Changing an antibody Fv against a plasmid stabilization system protein

The site on this plasmid stabilization system protein from Alphaproteobacteria posed a mixed chemical problem. Aromatic and aliphatic side chains lay among arginines, histidines and glutamines, so an antibody had to cover greasy surface while leaving polar groups with partners or access to water. All structures and binding effects described here came from a structure prediction model, and none from an experiment.

Target sequence: MTRPWRLTRQAEESLTEIALWTYETFGPAQAEAYEAELLDCCERIAAGEAVTQGCDVLVPGAEGLRFARAGGHHVVFVEREGAVVVVDVVHQRMDLARRVRELGH

Starting antibody Fv: VH: QVQLVQSGAEVKKPGASVKVSCKGSGYTITGQEIHWVRQAPGQRLEWIGEIILPFGKAYYNQKFKGRVTLTVDISASTAYMELSSLRSEDTAVYYCARAEGLTPFDLQMAVWGQGTLVTVSS VL: DVVMTQSPLSLPVTPGEPASISCRSSQSLMVDEDSNDLNWYLQKPGQSPQLLIYGASNRASGVPDRFSGSGSGTDFTLKISRVEAEDVGVYYCMQDLLAPDTFGQGTKVEIK

Here is the predicted structure of the unmutated complex.
Amino acid sequence: MTRPWRLTRQAEESLTEIALWTYETFGPAQAEAYEAELLDCCERIAAGEAVTQGCDVLVPGAEGLRFARAGGHHVVFVEREGAVVVVDVVHQRMDLARRVRELGH
Amino acid sequence: QVQLVQSGAEVKKPGASVKVSCKGSGYTITGQEIHWVRQAPGQRLEWIGEIILPFGKAYYNQKFKGRVTLTVDISASTAYMELSSLRSEDTAVYYCARAEGLTPFDLQMAVWGQGTLVTVSS
Amino acid sequence: DVVMTQSPLSLPVTPGEPASISCRSSQSLMVDEDSNDLNWYLQKPGQSPQLLIYGASNRASGVPDRFSGSGSGTDFTLKISRVEAEDVGVYYCMQDLLAPDTFGQGTKVEIK
Repeated sequence: MTRPWRLTRQAEESLTEIALWTYETFGPAQAEAYEAELLDCCERIAAGEAVTQGCDVLVPGAEGLRFARAGGHHVVFVEREGAVVVVDVVHQRMDLARRVRELGH
Repeated sequence: QVQLVQSGAEVKKPGASVKVSCKGSGYTITGQEIHWVRQAPGQRLEWIGEIILPFGKAYYNQKFKGRVTLTVDISASTAYMELSSLRSEDTAVYYCARAEGLTPFDLQMAVWGQGTLVTVSS
Repeated sequence: DVVMTQSPLSLPVTPGEPASISCRSSQSLMVDEDSNDLNWYLQKPGQSPQLLIYGASNRASGVPDRFSGSGSGTDFTLKISRVEAEDVGVYYCMQDLLAPDTFGQGTKVEIK
């Protein structure tokens, strides 16, 4: 039932930056727990178990991009041919509409 | 226990800048977010932006892009909001608020400063 | 920006009676099946806002149990089971799912 999923290079870089920031700010235990939460969200997206919305609520015409919330971040992804591709993980306070325009265009 | 004390009221002319301070008492600025919110007379509350501590990463409401700068002086436990190119529409009470929560990633604005009235008039 | 719409905008009440305030968002605020990024604030006359409810239904520390929040998706309600004189002020809903954070117009609760 769970679809395959993967991270783009941008999403991997974002996760690395989040892990470093979390480690430096809150220590290794919190960084590990938070990384697990973000990856669990990716699993739930692929299983069809996550609450998600289309990015078209932010950017007209961006129906192919979707987002889900995990902790203090949005996991941005596309669905294609039975798979989930996570294209970025962005802080919830970042201008998501602007970021979506950058990712889709 | 934790209190946020803001600087006093300001009267400014259009085109000037204002810098409002928000001093935290009884806390260190580690793993916290300081938000800024304003309320023009008779209007709803409006989110200006936030600064995430201790690294000072700021996020802004795009409505204020280019006019607002959020900074922090960790050693003084004081956050600052500077708003430039003031217009009469910027007349409002400006609040700082500290986000609190169970984890550093699930925070709500629970502790508020007393507010700073900024009046912009010719 | 997510538009937050409150109803009613003015709510005269008699102490001891219930009160109910509605809030509607222009997009779903759902985070998971049980969680929504919808908060309620009270601004008493002459005071700073104070947090009442977070996550649609969780009372903030020190908030009396006569306050309750409910709703999901785009429709939310704040209820006061028995209004007291100290409950007067302006109530705001606020979303923090999608930046910028946005507030409703406010509902002014006052004694008749």

Numbering is sequential along each chain and follows no antibody scheme, and antibody residues are marked heavy or light. At the start, heavy E50 and light D101 formed salt bridges with target R93, and light D37 paired with target R69. Heavy CDR-H2 lay against target W21 and H91, heavy CDR-H3 met target F26 and Y34, and light CDR-L3 covered target L58, F67 and H74. A script chose the changes, and each variant was built on and compared with the working design, the best one up to that point.

The first variant combined light D96N and light A99S, and predicted affinity held level. In CDR-L3, light D96 had only grazed the target, whereas the asparagine made a backbone hydrogen bond to target Q92. The serine kept alanine's contact with target R93 and added a hydrogen bond to its backbone. These bonds may only have repaid the cost of taking polar groups out of water. Neither change was kept.

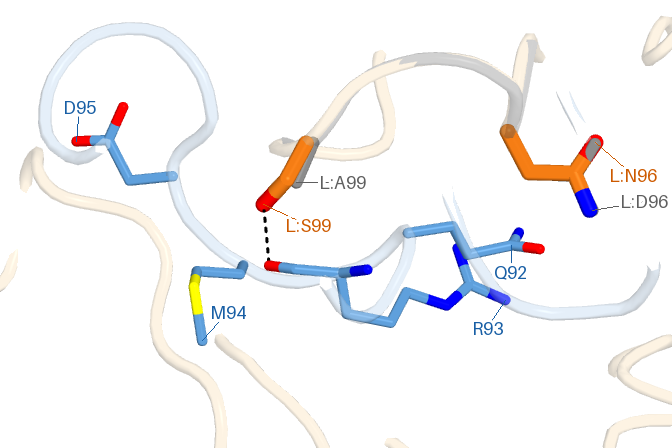
Light D96N and A99S beside target Q92, R93, M94 and D95, with old side chains in gray, new ones in orange and target residues in blue. Dashes in these pictures mark polar contacts in a single prediction; the text goes by what most predictions agree on, which may be fewer bonds.

Light L97W left the antibody about as likely to bind, by the model. The leucine had rested on target H74 and made a backbone hydrogen bond to it. The larger indole lay against target Q53 and F67 instead, which looked like an even trade. The leucine stayed.

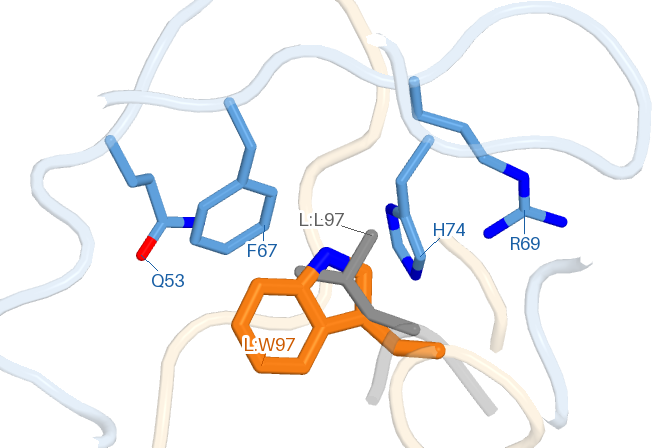
Light L97W among target Q53, F67, R69 and H74.

For light Q27V with light M30Y, both in CDR-L1, the predicted effect was neutral. Valine still touched target V57 but could not make glutamine's hydrogen bond to its backbone, and tyrosine took over methionine's contact with target V51. This edge seemed to accept some variety, and the starting sequence remained the working design.

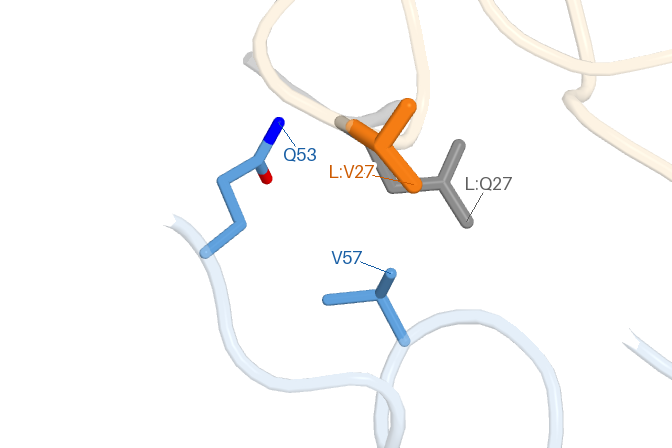
Light Q27V near target Q53 and V57.

Heavy T103R came with light D32S, and predicted affinity rose. In CDR-H3 the threonine had skimmed target Q30, and the arginine only skimmed target F26 and Q30. In CDR-L1 the serine settled against target V51, which the aspartate had hardly reached. The pose also shifted, bringing heavy P104 onto target T22 and heavy I52 onto target R93, while heavy I52 and F55 left target W21. A neutral serine may suit a valine neighbor better than a carboxylate does, but the two changes were not separated. Both were carried forward.

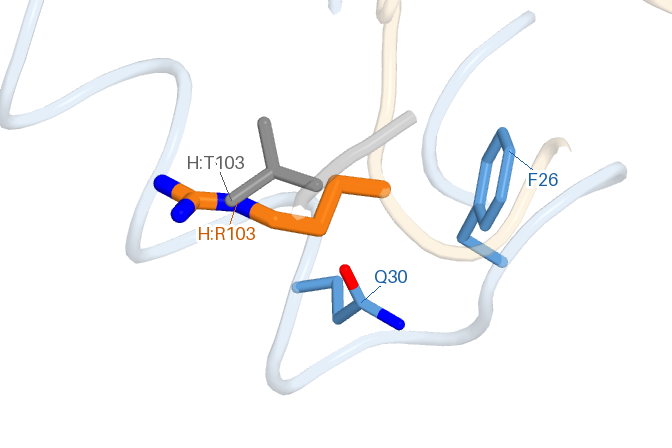
Heavy T103R beside target F26 and Q30.

With light V31E and light D96W, predicted binding was weaker. The glutamate lay against target R69 as the valine had, without forming a salt bridge. The tryptophan also leaned on target R69, and its backbone hydrogen bond went there, where the aspartate's had gone to target R93. The pose moved again, perhaps to accommodate the bulky ring, and the pair was dropped.

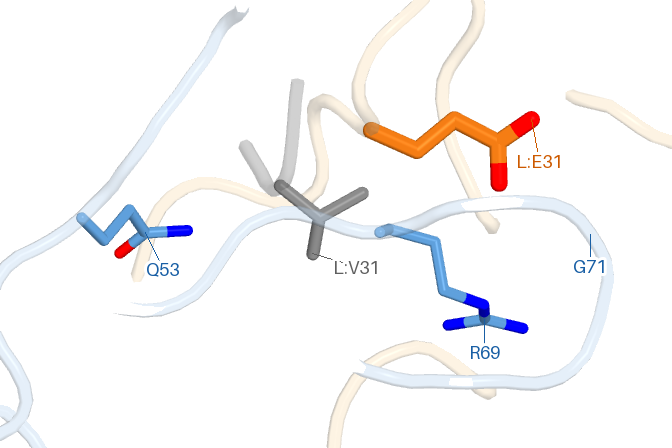
Light V31E near target Q53, R69 and G71.

Heavy G31W, alone in CDR-H1, made the antibody more likely to bind, by the model. The glycine had been in glancing contact with target W21 and T25, and the tryptophan merely brushed target W21. Elsewhere, heavy F55 gained contact with target M94. The benefit belonged to this change, although the contacts did little to explain it. Heavy W31 joined the working design.

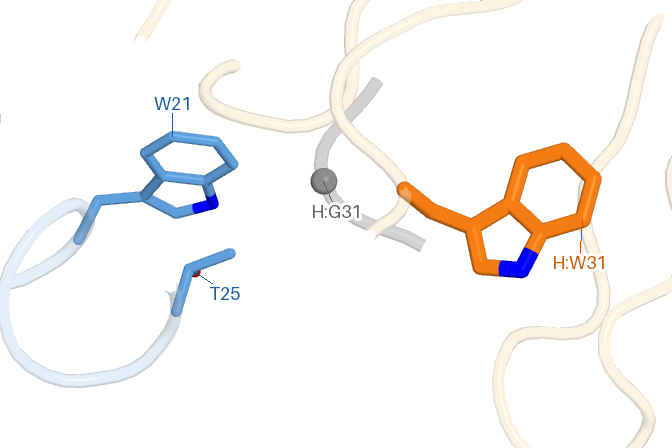
Heavy G31W beside target W21 and T25.

Heavy Q32I and heavy H35Q were tried together, and predicted affinity fell. Isoleucine lay on target W21 and F26 just as glutamine had, and heavy position 35 stayed at the fringe of target R93. Nothing in these contacts accounted for the loss, and both original residues were retained.

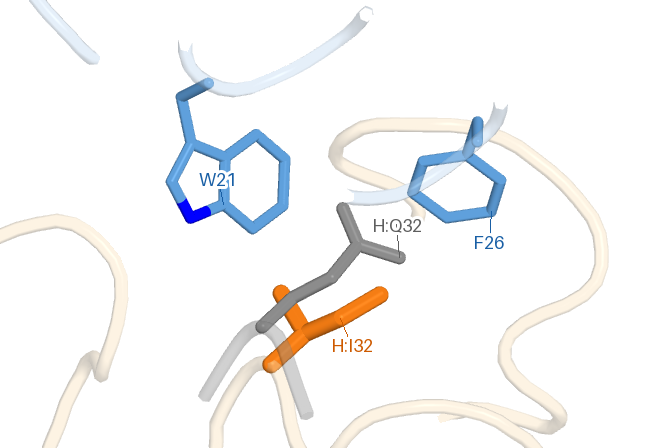
Heavy Q32I with target W21 and F26.

When heavy Q32I was paired with heavy R103G, the predicted effect was strongly negative. The pose shifted and neither new residue held a steady contact, so heavy position 32 no longer covered target W21 and F26. Heavy T30 also left target T25. The arginine had touched the target only lightly, which suggested that glycine might have acted by loosening CDR-H3, but the isoleucine could have shared the blame. The variant was discarded.

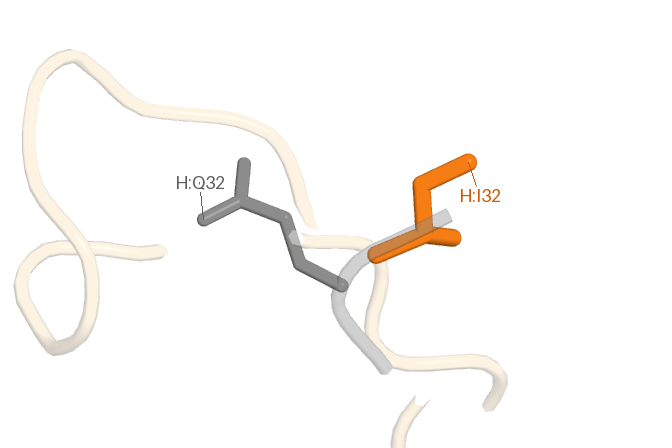
Heavy Q32I with the old binder laid onto the new pose and no target residue close enough to draw.

Heavy F55M made no clear difference to predicted binding. Methionine covered target H91 and M94 as phenylalanine had, while nearby heavy I52 lost touch with target R93. A flexible nonpolar chain apparently could stand in for the ring in CDR-H2. The working design kept phenylalanine.

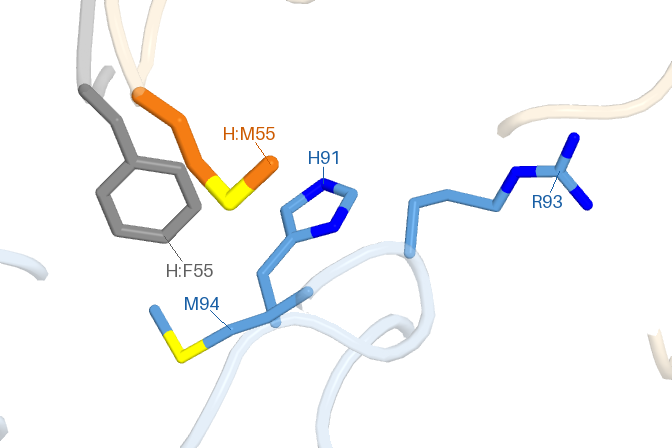
Heavy F55M near target H91, R93 and M94.

Light A99S was then tried alone, and predicted affinity stayed where it was. In this pose neither alanine nor serine made lasting contact with the target, leaving the hydroxyl without a partner across the interface. The change was not adopted.

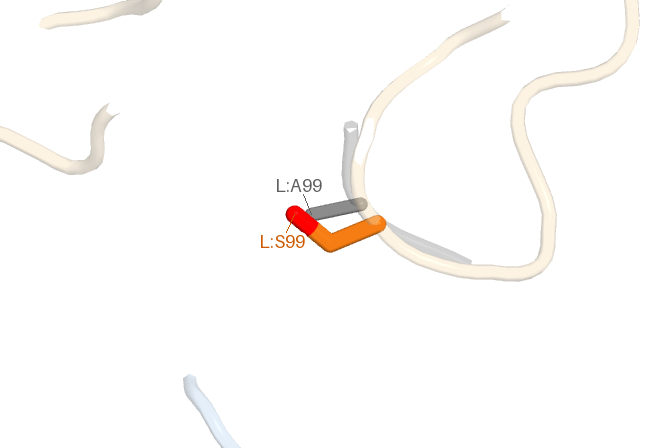
Light A99S, with no target residue near enough to be shown.

Light V31T together with light E33K gave stronger predicted binding. Threonine preserved valine's contact with target R69, offering a similar branched shape with more polarity. The lysine drew back from target V51, where the glutamate had rested. Across the interface, heavy W47 met target R93, and heavy I52 and F55 returned to target W21 at the expense of their previous partners. Taking another carboxylate away from target V51 may have helped, though either change could have been responsible. Both were kept.

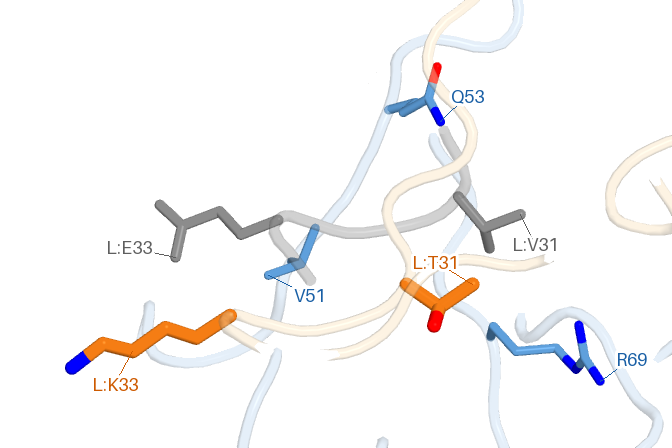
Light V31T and E33K beside target V51, Q53 and R69.

For heavy P54K with light A99S, the predicted effect was positive. The lysine kept proline's contact with target W21 and extended to target E24, a plausible neighbor for a positive charge, although no salt bridge appeared. Light A99 by now lay on target R93 again, and the serine added a hydrogen bond to that residue's backbone. Heavy K65 came near the like charge of target R98 without cancelling the gain. The serine's earlier neutral results pointed toward the lysine, but those came from different backgrounds. Both changes entered the working design.

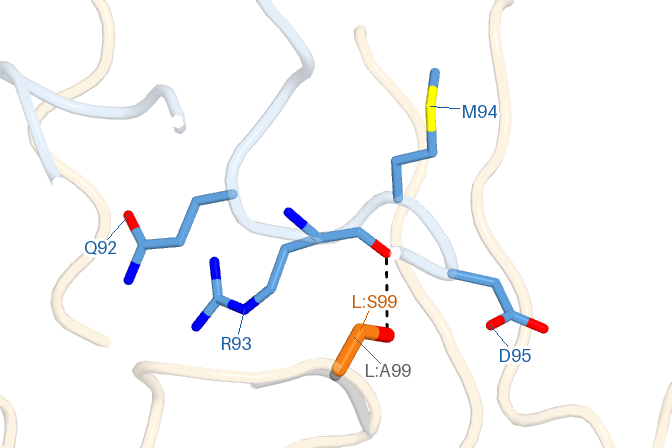
Light A99S beside target Q92, R93, M94 and D95.

Heavy L102P made the antibody far less likely to bind, by the model. The leucine had only grazed target F26 and Q30, and the proline made no steady contact. So small a loss of surface hardly explained the result. Proline restricts the backbone and removes an amide hydrogen, so it may have distorted CDR-H3. Leucine was retained.

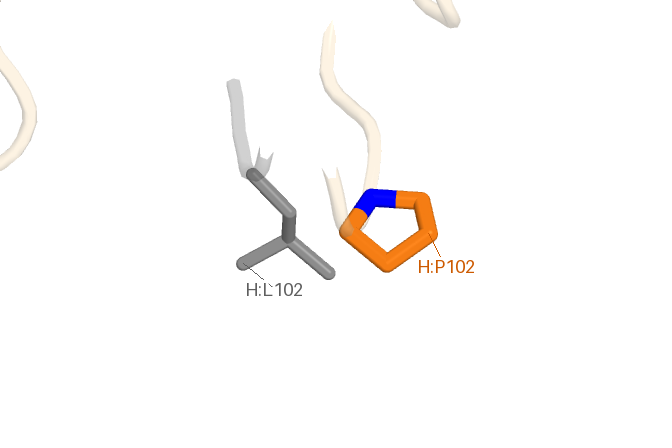
Heavy L102P, with no target residue within drawing distance.

After heavy F55T, predicted binding was essentially unchanged. The smaller threonine scarcely reached target W21, on which the ring had rested. Heavy T30 gained contact with target F26, and heavy E33 lost a hydrogen bond to target H91. As with methionine earlier, the ring appeared dispensable, but the working design stayed as it was.

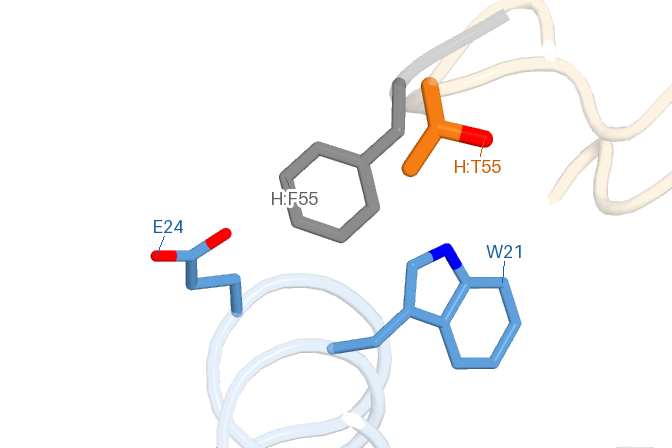
Heavy F55T near target W21 and E24.

Heavy L102P returned alongside light L97F, and predicted affinity fell. The proline again had no steady contact, and heavy P104, further along the loop, came away from target T22 and Y34, consistent with a disturbed CDR-H3. The phenylalanine kept leucine's packing and backbone hydrogen bond at target H74 and added target F67. The fall was smaller than with proline alone, so the ring may have compensated in part. Neither change was kept.

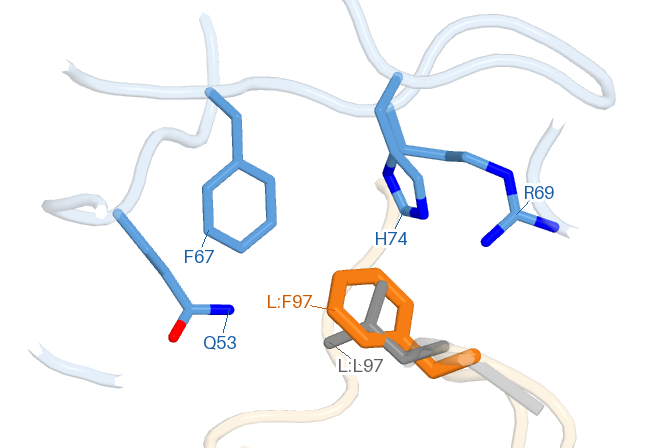
Light L97F among target Q53, F67, R69 and H74.

Combining heavy I52Y with heavy F55T had a neutral predicted effect. Tyrosine maintained isoleucine's contact with target W21 and also reached target H91, forming a hydrogen bond, while threonine largely withdrew from target W21. Heavy E33 lost its own bond to target H91, so the histidine had in effect swapped partners. The pair was set aside.

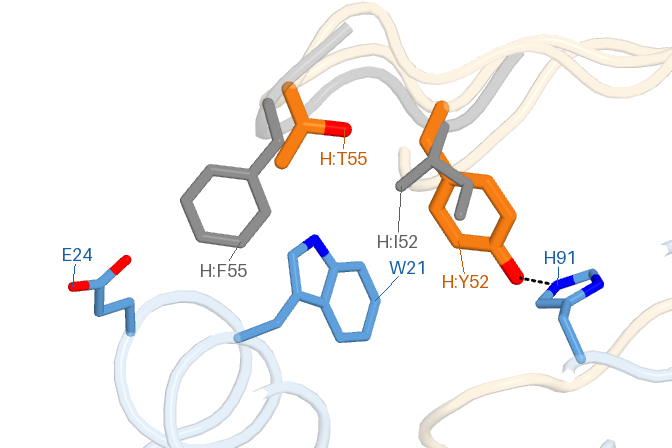
Heavy I52Y and F55T with target W21, E24 and H91.

With heavy I52Y and heavy F105G, predicted binding was far weaker. The phenylalanine had filled a pocket lined by target I18, W21, T22, Y34, H73 and H91, whereas glycine only brushed target G71 and G72. The tyrosine again bonded to target H91, though it no longer covered target W21. Since tyrosine had been tolerated in the preceding variant, the emptied pocket was the likelier cause. The variant was rejected.

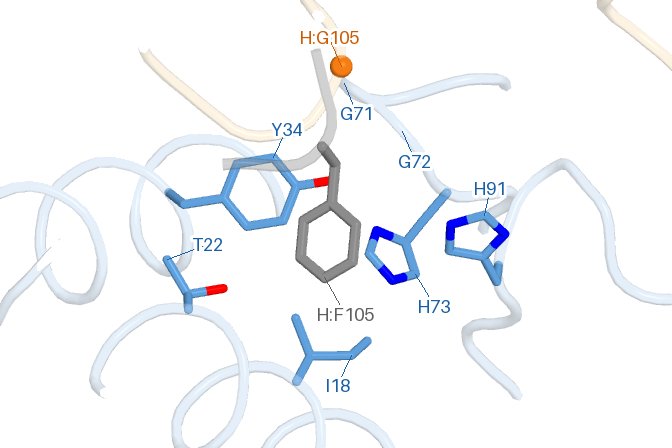
Heavy F105G among target I18, T22, Y34, G71, G72, H73 and H91.

Light M30L with light L97F left the antibody less likely to bind, by the model. Leucine touched target V51 as methionine had, and phenylalanine held on to target H74 while spreading onto target Q53 and F67. Light L98 also reached target L96. The added contacts gave no explanation for the decline, which could not be assigned to either change. Both were dropped.

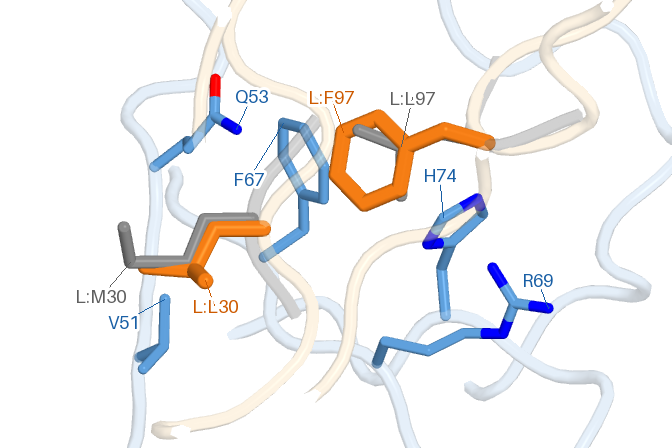
Light M30L and L97F near target V51, Q53, F67, R69 and H74.

The best design overall carried heavy G31W, P54K and T103R with light V31T, D32S, E33K and A99S. Its predicted binding was far stronger than that of the start, and the model was confident in its interface.

Final antibody Fv: VH: QVQLVQSGAEVKKPGASVKVSCKGSGYTITWQEIHWVRQAPGQRLEWIGEIILKFGKAYYNQKFKGRVTLTVDISASTAYMELSSLRSEDTAVYYCARAEGLRPFDLQMAVWGQGTLVTVSS VL: DVVMTQSPLSLPVTPGEPASISCRSSQSLMTSKDSNDLNWYLQKPGQSPQLLIYGASNRASGVPDRFSGSGSGTDFTLKISRVEAEDVGVYYCMQDLLSPDTFGQGTKVEIK

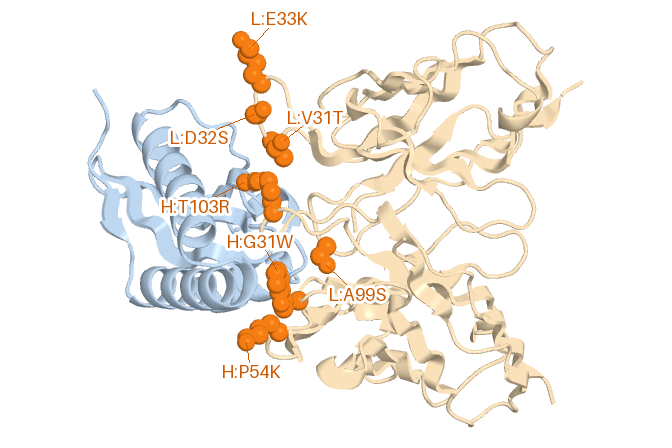
The whole final complex, with the target in pale blue, the antibody in pale orange and side chains that differ from the start as orange spheres.

Taken together, the predictions favored a large hydrophobic side chain, here phenylalanine, at heavy position 105, seated among target I18, W21, Y34 and H73, with heavy P104 covering the adjoining surface. Around them, the favored design placed heavy W31 on target T25 and F26 and heavy I52 on target W21. Long, positive side chains met the acids of this region, with heavy K54 against target E24 and heavy R103 ending in a salt bridge to target E37, although neither was tested alone.

The target's arginines were met by acids present from the start and never varied: heavy E50 and light D101 at target R93, and light D37 at target R69. Light D96 also came to pair with target R93, while heavy W47 and Y59 packed against that arginine and light S99 bonded to its backbone. Nonpolar light M30, L97 and L98 covered target V51, H74, L58 and F67. Close to target V51, the predictions preferred variants that replaced the acids at light positions 32 and 33.

The predictions argued most strongly against proline at heavy position 102 and against variants with glycine at heavy position 103 or 105. Pairs containing heavy Q32I or light L97F also fared poorly, as did light V31E with D96W. Heavy position 55 was permissive, accepting methionine or threonine. Extra contacts and hydrogen bonds did not reliably raise predicted affinity, and the model appeared to favor above all a CDR-H3 that kept its shape and filled the aromatic pocket.